Engineer: The target is a Mor transcription activator domain-containing protein from Desulfovibrionaceae: MSVWVSYPALRDLLGETAATALCTHHGGVPLYVPRTAQADSKLARIIGVACLELLCAAYAGEWITVPNARKTAPRKGDVMRLLDDGISPAQIALQLGLTERYVRQVASVYKPAPKQLSLPLL

The starting design is a 67-residue minibinder: DSEEDFEDFMENLEDLMRDFMNFFYRDVREYLEEGKSEREFMRNMRRFMRAFREDLEEIVEDYLEQQ

Structure prediction before any mutation:
């Protein structure tokens, strides 16, 4: 028996970028969550190994169903994805032609996904 | 514009309802055919309905924010 995972729960766990990617690739069908995150897995290629570790910590060994990807307002979704990339609210506002106030308002309620760490200081 | 926003909202809602019905139908069939207890079935149903409500609320809230 699989578990339905709501989009808000998935976004809170993984961030907007990874949640959208997972829903695009696996929406509406059962997905097995492995017990351990493997960096060379298909899931790691879809959501990144850091987000896969979070998914595994929450649902290891379970079958889950996530919703299909949604049509989201373009500007809000773009802000969330740039926040996932670590770009500052001021820079996001400049890039998207938005007020910094609006971007900070989105940032106040949205937690970005953890970043996958490239090695080190290249 | 408002007409495109409403059409997107309706499409998101229709997709959610279709996925809900497919999930619910499959889950109920497996449950009854596998003979699981009423208590286990109701526990899973409550968890599922809570998650569905979260999805529905998100779709509605996103639409209202666009207005």
């Amino acid at each position: 028996m699989s578990v339905w995972v709501s989009y808000p729960a998935l976004r809170d766990l993984l961030g907007e970028t990874a949640a959208t990617a997972l829903c695009t690739h696996h929406g509406g069908v059962p997905l097995y969550v492995p017990r351990t995150a493997q960096a060379d897995s298909k899931l790691a290629r879809i959501i990144g190994v850091a987000c896969l570790e979070l998914l595994c910590a929450a649902y290891a060994g379970e079958w889950i169903t996530v919703p299909n990807a949604r049509k989201t307002a373009p500007r809000k979704g773009d802000v969330m994805r740039l926040l996932d990339d670590g770009i500052s609210p001021a820079q996001i506002a400049l890039q998207l032609g938005l007020t910094e106030r609006y971007v900070r308002q989105v940032a106040s309620v949205y937690k970005p996904a953890p970043k996958q760490l490239s090695l080190p200081l290249l | 514009d408002s007409e495109e926003d409403f059409e997107d909202f309706m499409e998101n809602l229709e997709d959610l309802m279709r996925d809900f019905m497919n999930f619910f139908y499959r889950d109920v069939r497996e449950y009854l055919e596998e003979g699981k207890s009423e208590r286990e079935f109701m526990r899973n149903m409550r968890r599922f309905m809570r998650a569905f409500r979260e999805d529905l609320e998100e779709i509605v809230e996103d639409y209202l924010e666009q207005q």

How does it sit?

Analyst: Its two helices lie against the target's N-terminal segment and the loop around Arg70. Binder residues Leu16, Phe23, Phe48 and Ala51 surround target Trp4, while acidic side chains pair with target Arg11, Arg70, Lys71 and Lys76. All structures and outcomes here come from computation, not measurement.

Engineer: What do the binder mutations Phe23→Tyr and Asp27→Leu do in helix 1?

Analyst: The design ranks about the same, so the parent stays. Tyr23 gains a hydrogen bond to the target's Ser2 backbone but gives up Val3 and Thr65. Leu27 rests against target Met1, which aspartate only grazed.

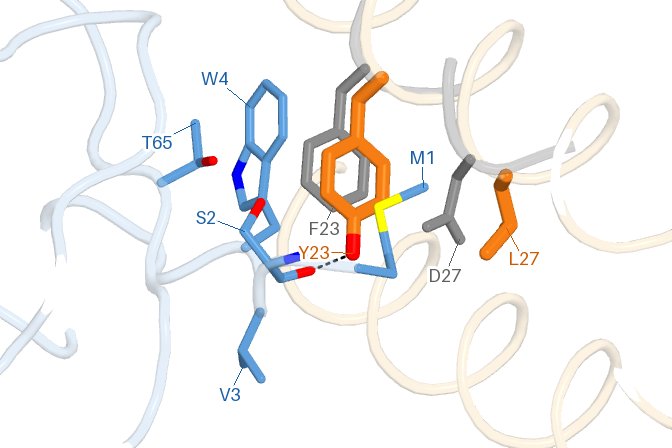
Phe23→Tyr and Asp27→Leu near target Ser2 and Trp4, with old side chains gray, new ones orange and the target blue. Here and below, any dashes link polar atoms that lie close in one sampled model; the description keeps to bonds found in a majority of the models.

Engineer: And Asn12→Asp with Ala51→Met, one in each helix?

Analyst: It ranks far worse, with no reliable placement on the target. Asn12 hydrogen-bonded to the target's Lys71 backbone, and Ala51 touched Trp4. Aspartate lacks the amide's donor and methionine may crowd Trp4, so either could be responsible.

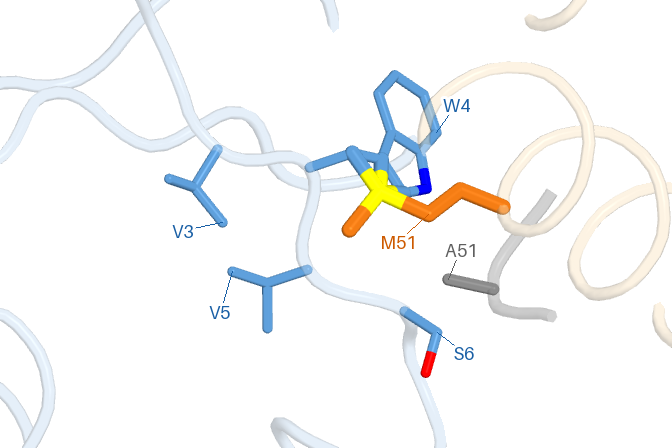
Ala51→Met beside target Val3, Trp4, Val5 and Ser6.

Engineer: What about Tyr31→Trp, Glu54→Trp and Glu65→Trp?

Analyst: Predicted affinity is lower, and the binder sits differently. Helix 2 loses Glu54's hydrogen bond to target Ser6 and Glu65's salt bridge to Lys76. Trp54 instead meets target Lys71 and Tyr102, and Trp65 meets Tyr7 and Pro67. Position 31 stays off the interface.

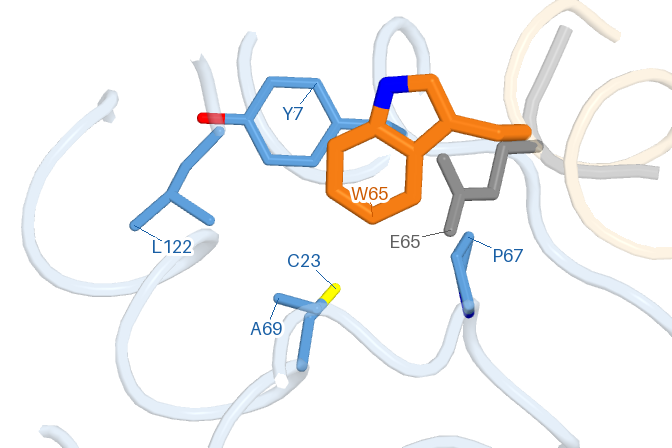
Glu65→Trp near target Tyr7, Cys23 and Pro67, with the old binder overlaid.

Engineer: How does Leu16→Ile with Arg47→Val fare?

Analyst: Far worse in the ranking, with no dependable pose. Leu16 lay against target Trp4, and Arg47 brushed Val3. Both replacements are beta-branched, which may unsettle the two helices.

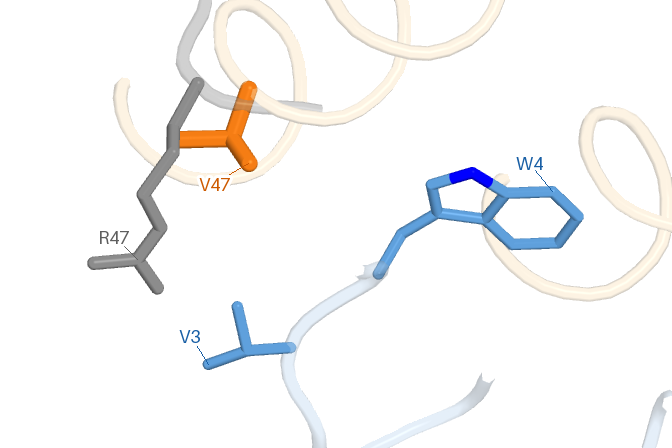
Arg47→Val, overlaid on the parent's pose, near target Val3 and Trp4.

Engineer: What happens with Phe20→Met, Phe23→Tyr and Glu58→Ser?

Analyst: The modelled interaction gets much stronger, and this becomes the parent. In helix 2, Ser58 trades a salt bridge with target Arg11 for a hydrogen bond to Arg70. Tyr23 again bonds to the Ser2 backbone, while Met20 drops a marginal Trp4 contact. Tyrosine brought no net gain earlier, so the other mutations or the combination may matter.

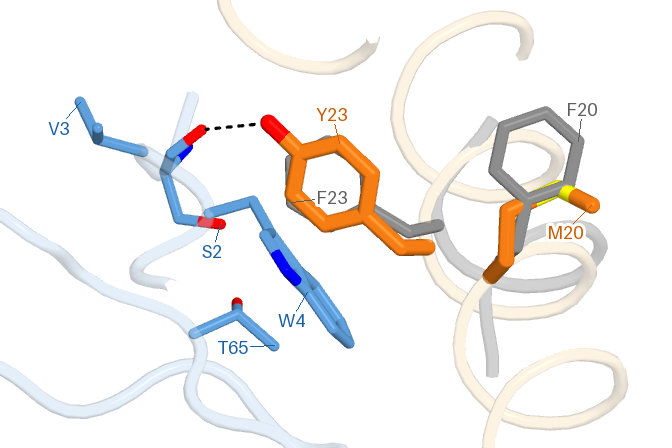
Phe23→Tyr and Phe20→Met around target Ser2, Val3, Trp4 and Thr65.

Engineer: And Glu34→Gly, Phe52→Val and Glu65→Ala?

Analyst: Predicted affinity is higher, so all three carry forward. Gly34, in the binder's loop, contacts no target residue, and Val52 only skims Trp4, as phenylalanine did. Ala65 loses the Lys76 salt bridge, while Tyr23 picks up target Val3. These contacts don't readily explain the gain.

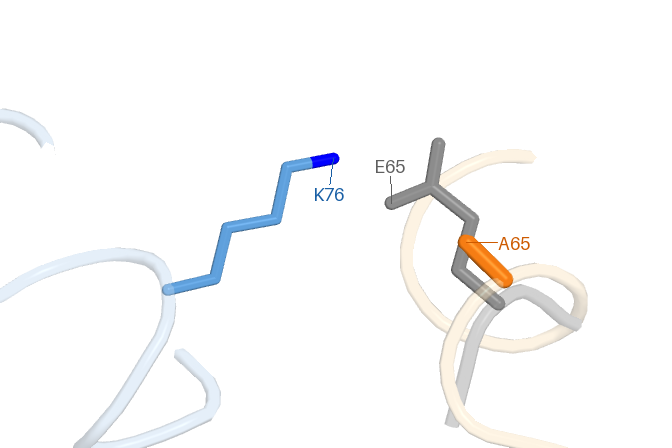
Glu65→Ala beside target Lys76.

Engineer: What comes of Lys36→Ile and Asp55→Gln?

Analyst: The design ranks far worse and finds no convincing pose. Lys36 reached from the loop to target Met1. Asp55, in helix 2, hydrogen-bonded to target Trp4 and the Tyr7 backbone and formed a salt bridge with Arg70. Longer, neutral glutamine probably cannot sustain that network.

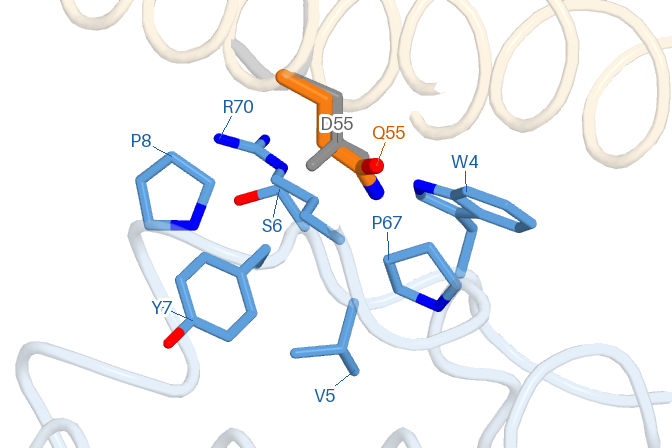
Asp55→Gln, overlaid on the parent's pose, among target Trp4, Tyr7 and Arg70.

Engineer: What about Gly34→Glu, Val52→Phe and Ser58→Asp?

Analyst: Together they are predicted to weaken binding. Asp58 forms salt bridges with target Arg11 and Arg70, but Leu16 loses Trp4 and Tyr23 loses Val3. The other two mutations undo part of the previous gain, so aspartate may not be to blame.

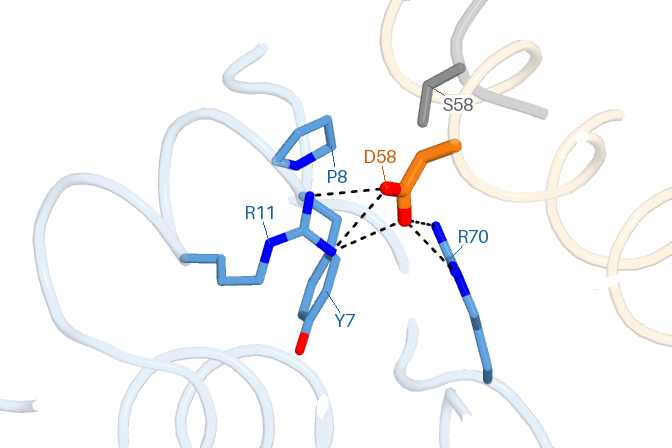
Ser58→Asp near target Pro8, Arg11 and Arg70.

Engineer: And Asn12→Glu, Glu54→Tyr and Asp55→Tyr?

Analyst: The ranking is far worse, and the binder has no settled position. The original side chains hydrogen-bonded to target Lys71, Ser6 and Trp4, respectively. Two bulky rings probably fit this polar patch poorly, and position 12 again loses its amide.

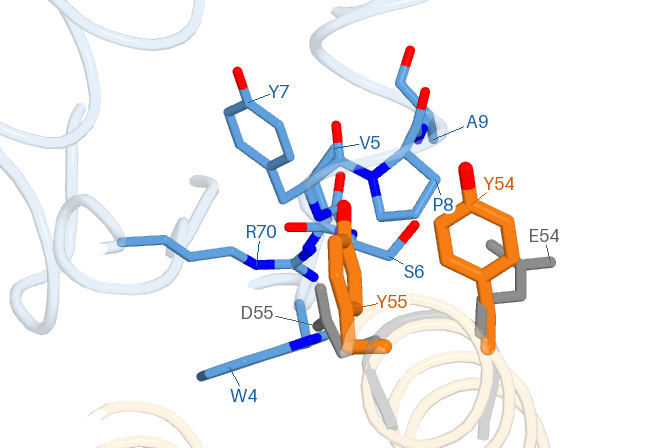
Asp55→Tyr and Glu54→Tyr, overlaid on the parent's pose, near target Trp4, Ser6 and Arg70.

Engineer: What do Tyr23→Arg, Arg26→Leu and Glu30→Lys do along helix 1?

Analyst: The modelled interaction gets much weaker, and the pose shifts. Arg23 keeps the bond to target Ser2 but loses Val3 and Thr65, suggesting that the ring matters. Leu26 gives up arginine's hold on target Gly28 and Pro30, and Lys30 loses glutamate's hydrogen bond to the Met1 backbone.

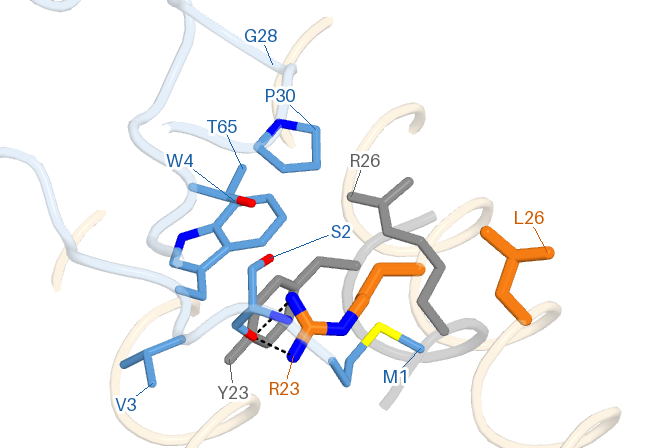
Tyr23→Arg and Arg26→Leu near target Ser2, Trp4, Gly28 and Pro30.

Engineer: And Glu11→Phe, Leu16→Gln and Glu30→Lys in the same helix?

Analyst: Predicted affinity is much lower. Phe11 lies along target Lys71 to Pro74 but forfeits the Lys71 salt bridge. Gln16 leaves Trp4 for the Asn68 backbone, and Lys30 again hardly reaches Met1. The new contacts apparently don't repay those lost.

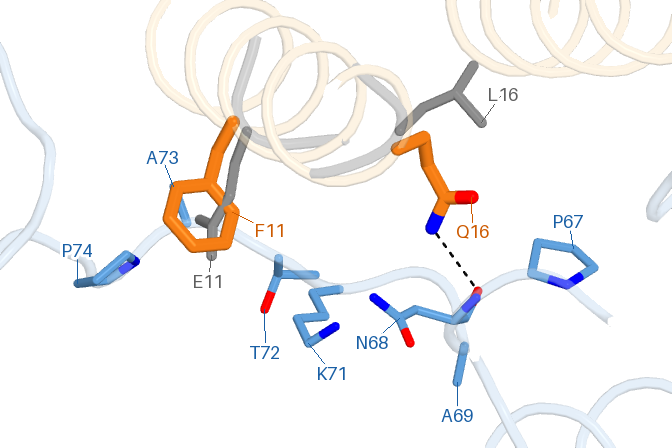
Glu11→Phe and Leu16→Gln near target Asn68, Lys71 and Pro74, with the old binder overlaid.

Engineer: How about Glu11→Leu, Phe48→Tyr and Asp55→Leu?

Analyst: That ranks far worse, without a trustworthy pose. The leucines cannot form salt bridges with target Lys71 and Arg70, and Tyr48 adds a hydroxyl to a ring that sat against Trp4. Any of these could contribute.

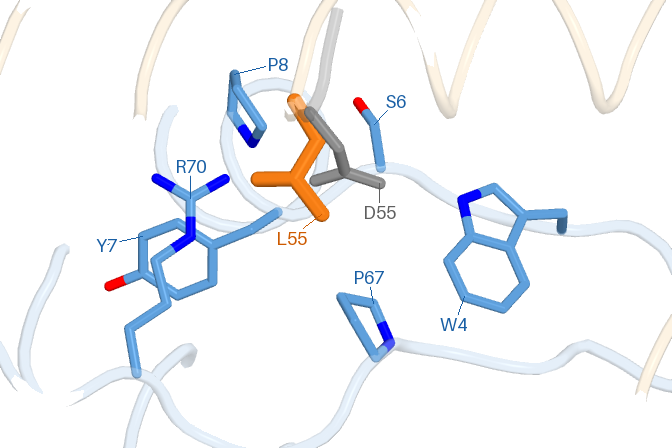
Asp55→Leu, overlaid on the parent's pose, among target Trp4, Tyr7 and Arg70.

Engineer: What follows from Tyr23→Phe, Lys36→Ile and Met42→Glu?

Analyst: The modelled interaction gets weaker. Phe23 keeps tyrosine's neighbors but loses the hydrogen bond to target Ser2. Ile36 lets go of Met1, and position 42 in helix 2 stays off the target. A pose survives with Ile36 here, which points to Asp55→Gln as the larger problem in their earlier pairing.

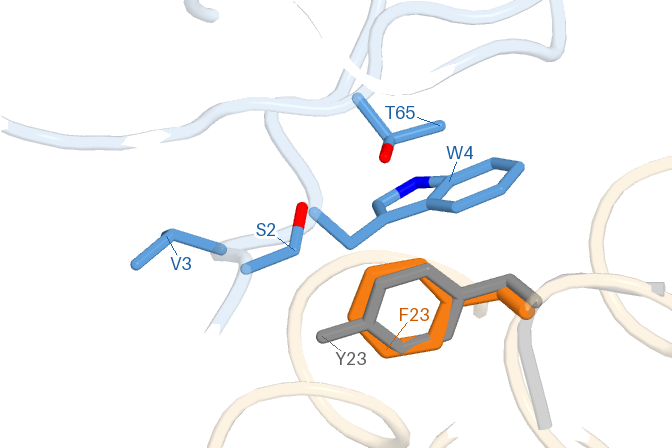
Tyr23→Phe beside target Ser2, Val3, Trp4 and Thr65.

Engineer: And Glu54→Thr, Ile59→Asp and Gln66→Ile in helix 2?

Analyst: They are predicted to weaken binding. Thr54 touches target Ser6 without the former hydrogen bond, and position 66 moves from Ala73 to Tyr102. Asp59 replaces nonpolar contact with a salt bridge to Arg70, but Ser58 and the Asp55 backbone lose their bonds to that arginine. Another acid may disturb an already well-partnered residue.

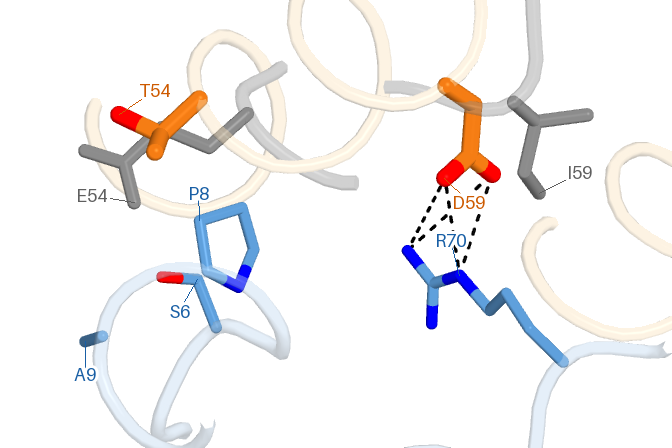
Glu54→Thr and Ile59→Asp near target Ser6, Pro8 and Arg70.

Engineer: What about Leu16→Tyr, Glu30→Arg and Lys36→Arg?

Analyst: This design ranks far worse, and its placement is uncertain. Tyrosine may be too large for leucine's place beside target Trp4. Glu30 and Lys36 both touched Met1, and reversing the charge at 30 may disfavor the target's amino terminus.

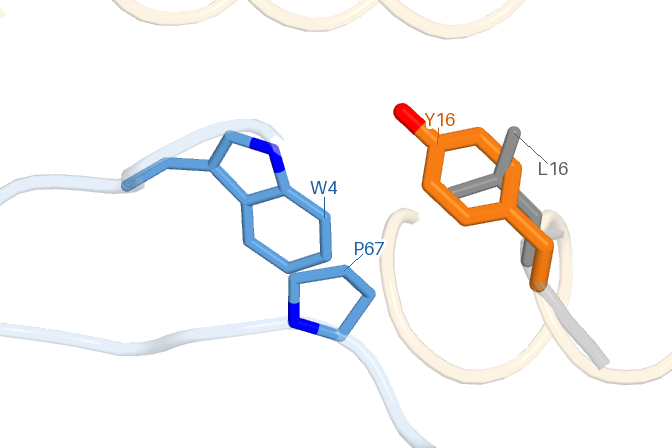
Leu16→Tyr, overlaid on the parent's pose, near target Trp4 and Pro67.

Engineer: And Asn44→Ala, Arg47→Tyr and Asp55→Glu, all in helix 2?

Analyst: Predicted affinity is much lower. Glu55 keeps the Arg70 salt bridge and the Tyr7 backbone bond but loses the hydrogen bond to target Trp4, so length probably matters as well as charge. Positions 44 and 47 also lose target Met1 and Val3, leaving the cause ambiguous.

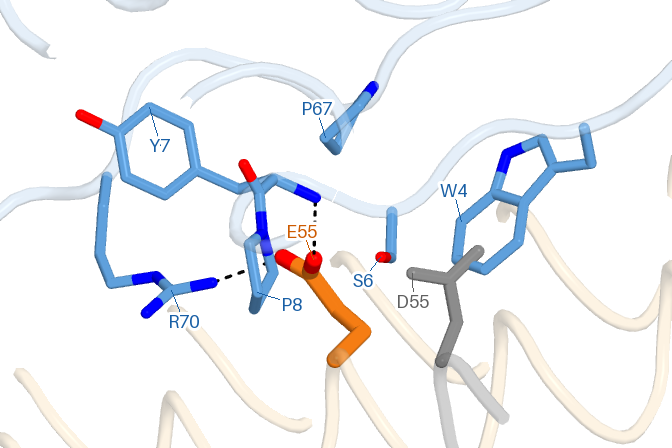
Asp55→Glu among target Trp4, Tyr7, Pro67 and Arg70.

Engineer: What do Asp8→Val and Val52→Ala do?

Analyst: They are predicted to strengthen binding, and both are kept. In helix 1, Asp8 touched only target Lys71, whereas Val8 also reaches Ala73 and Pro74, nonpolar residues that plausibly suit valine. Ala52 remains at the edge of Trp4, and Leu16 loses its contact there. Neither mutation is tested alone.

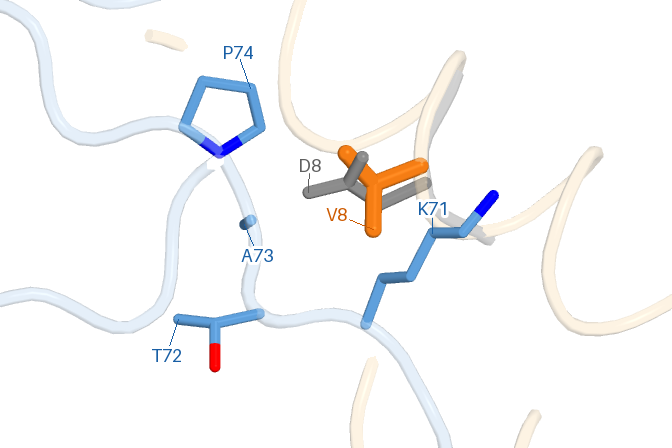
Asp8→Val beside target Lys71, Ala73 and Pro74, with the old binder overlaid.

Engineer: Which design is best overall?

Analyst: That last one, which ranks far better than the start and has a confidently predicted interface. It carries Asp8→Val, Phe20→Met, Phe23→Tyr, Glu34→Gly, Phe52→Ala, Glu58→Ser and Glu65→Ala.

Its sequence is: DSEEDFEVFMENLEDLMRDMMNYFYRDVREYLEGGKSEREFMRNMRRFMRAAREDLESIVEDYLAQQ

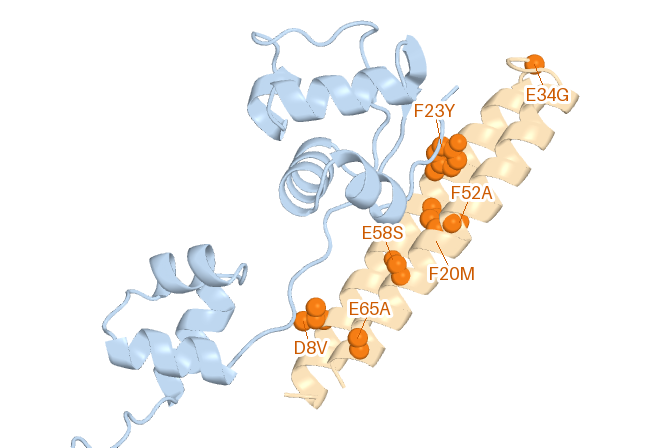
The final complex, with the target pale blue, the binder pale orange and side chains that differ from the start as orange spheres.

Engineer: So what does this target want from a binder?

Analyst: The predictions favor nonpolar cover for target Trp4, from binder Met20, Tyr23 and Phe48, with Tyr23 also hydrogen-bonding to the target backbone. They favor a short acid at binder 55 linking Trp4, Tyr7 and Arg70, supported by Ser58 and Ile59 at Arg70 and Glu54 at Ser6. Along the target's Lys71 loop, they favor a small nonpolar side chain at 8, an acid at 11 and an amide at 12. Small residues suit 52.

Avoid replacing Asp55 or Leu16, putting an acid at 12 or a positive charge at 30, and adding bulk at 51 or 54. Every design with such a mutation ranks worse, though each also carries other mutations, so these preferences remain inferences.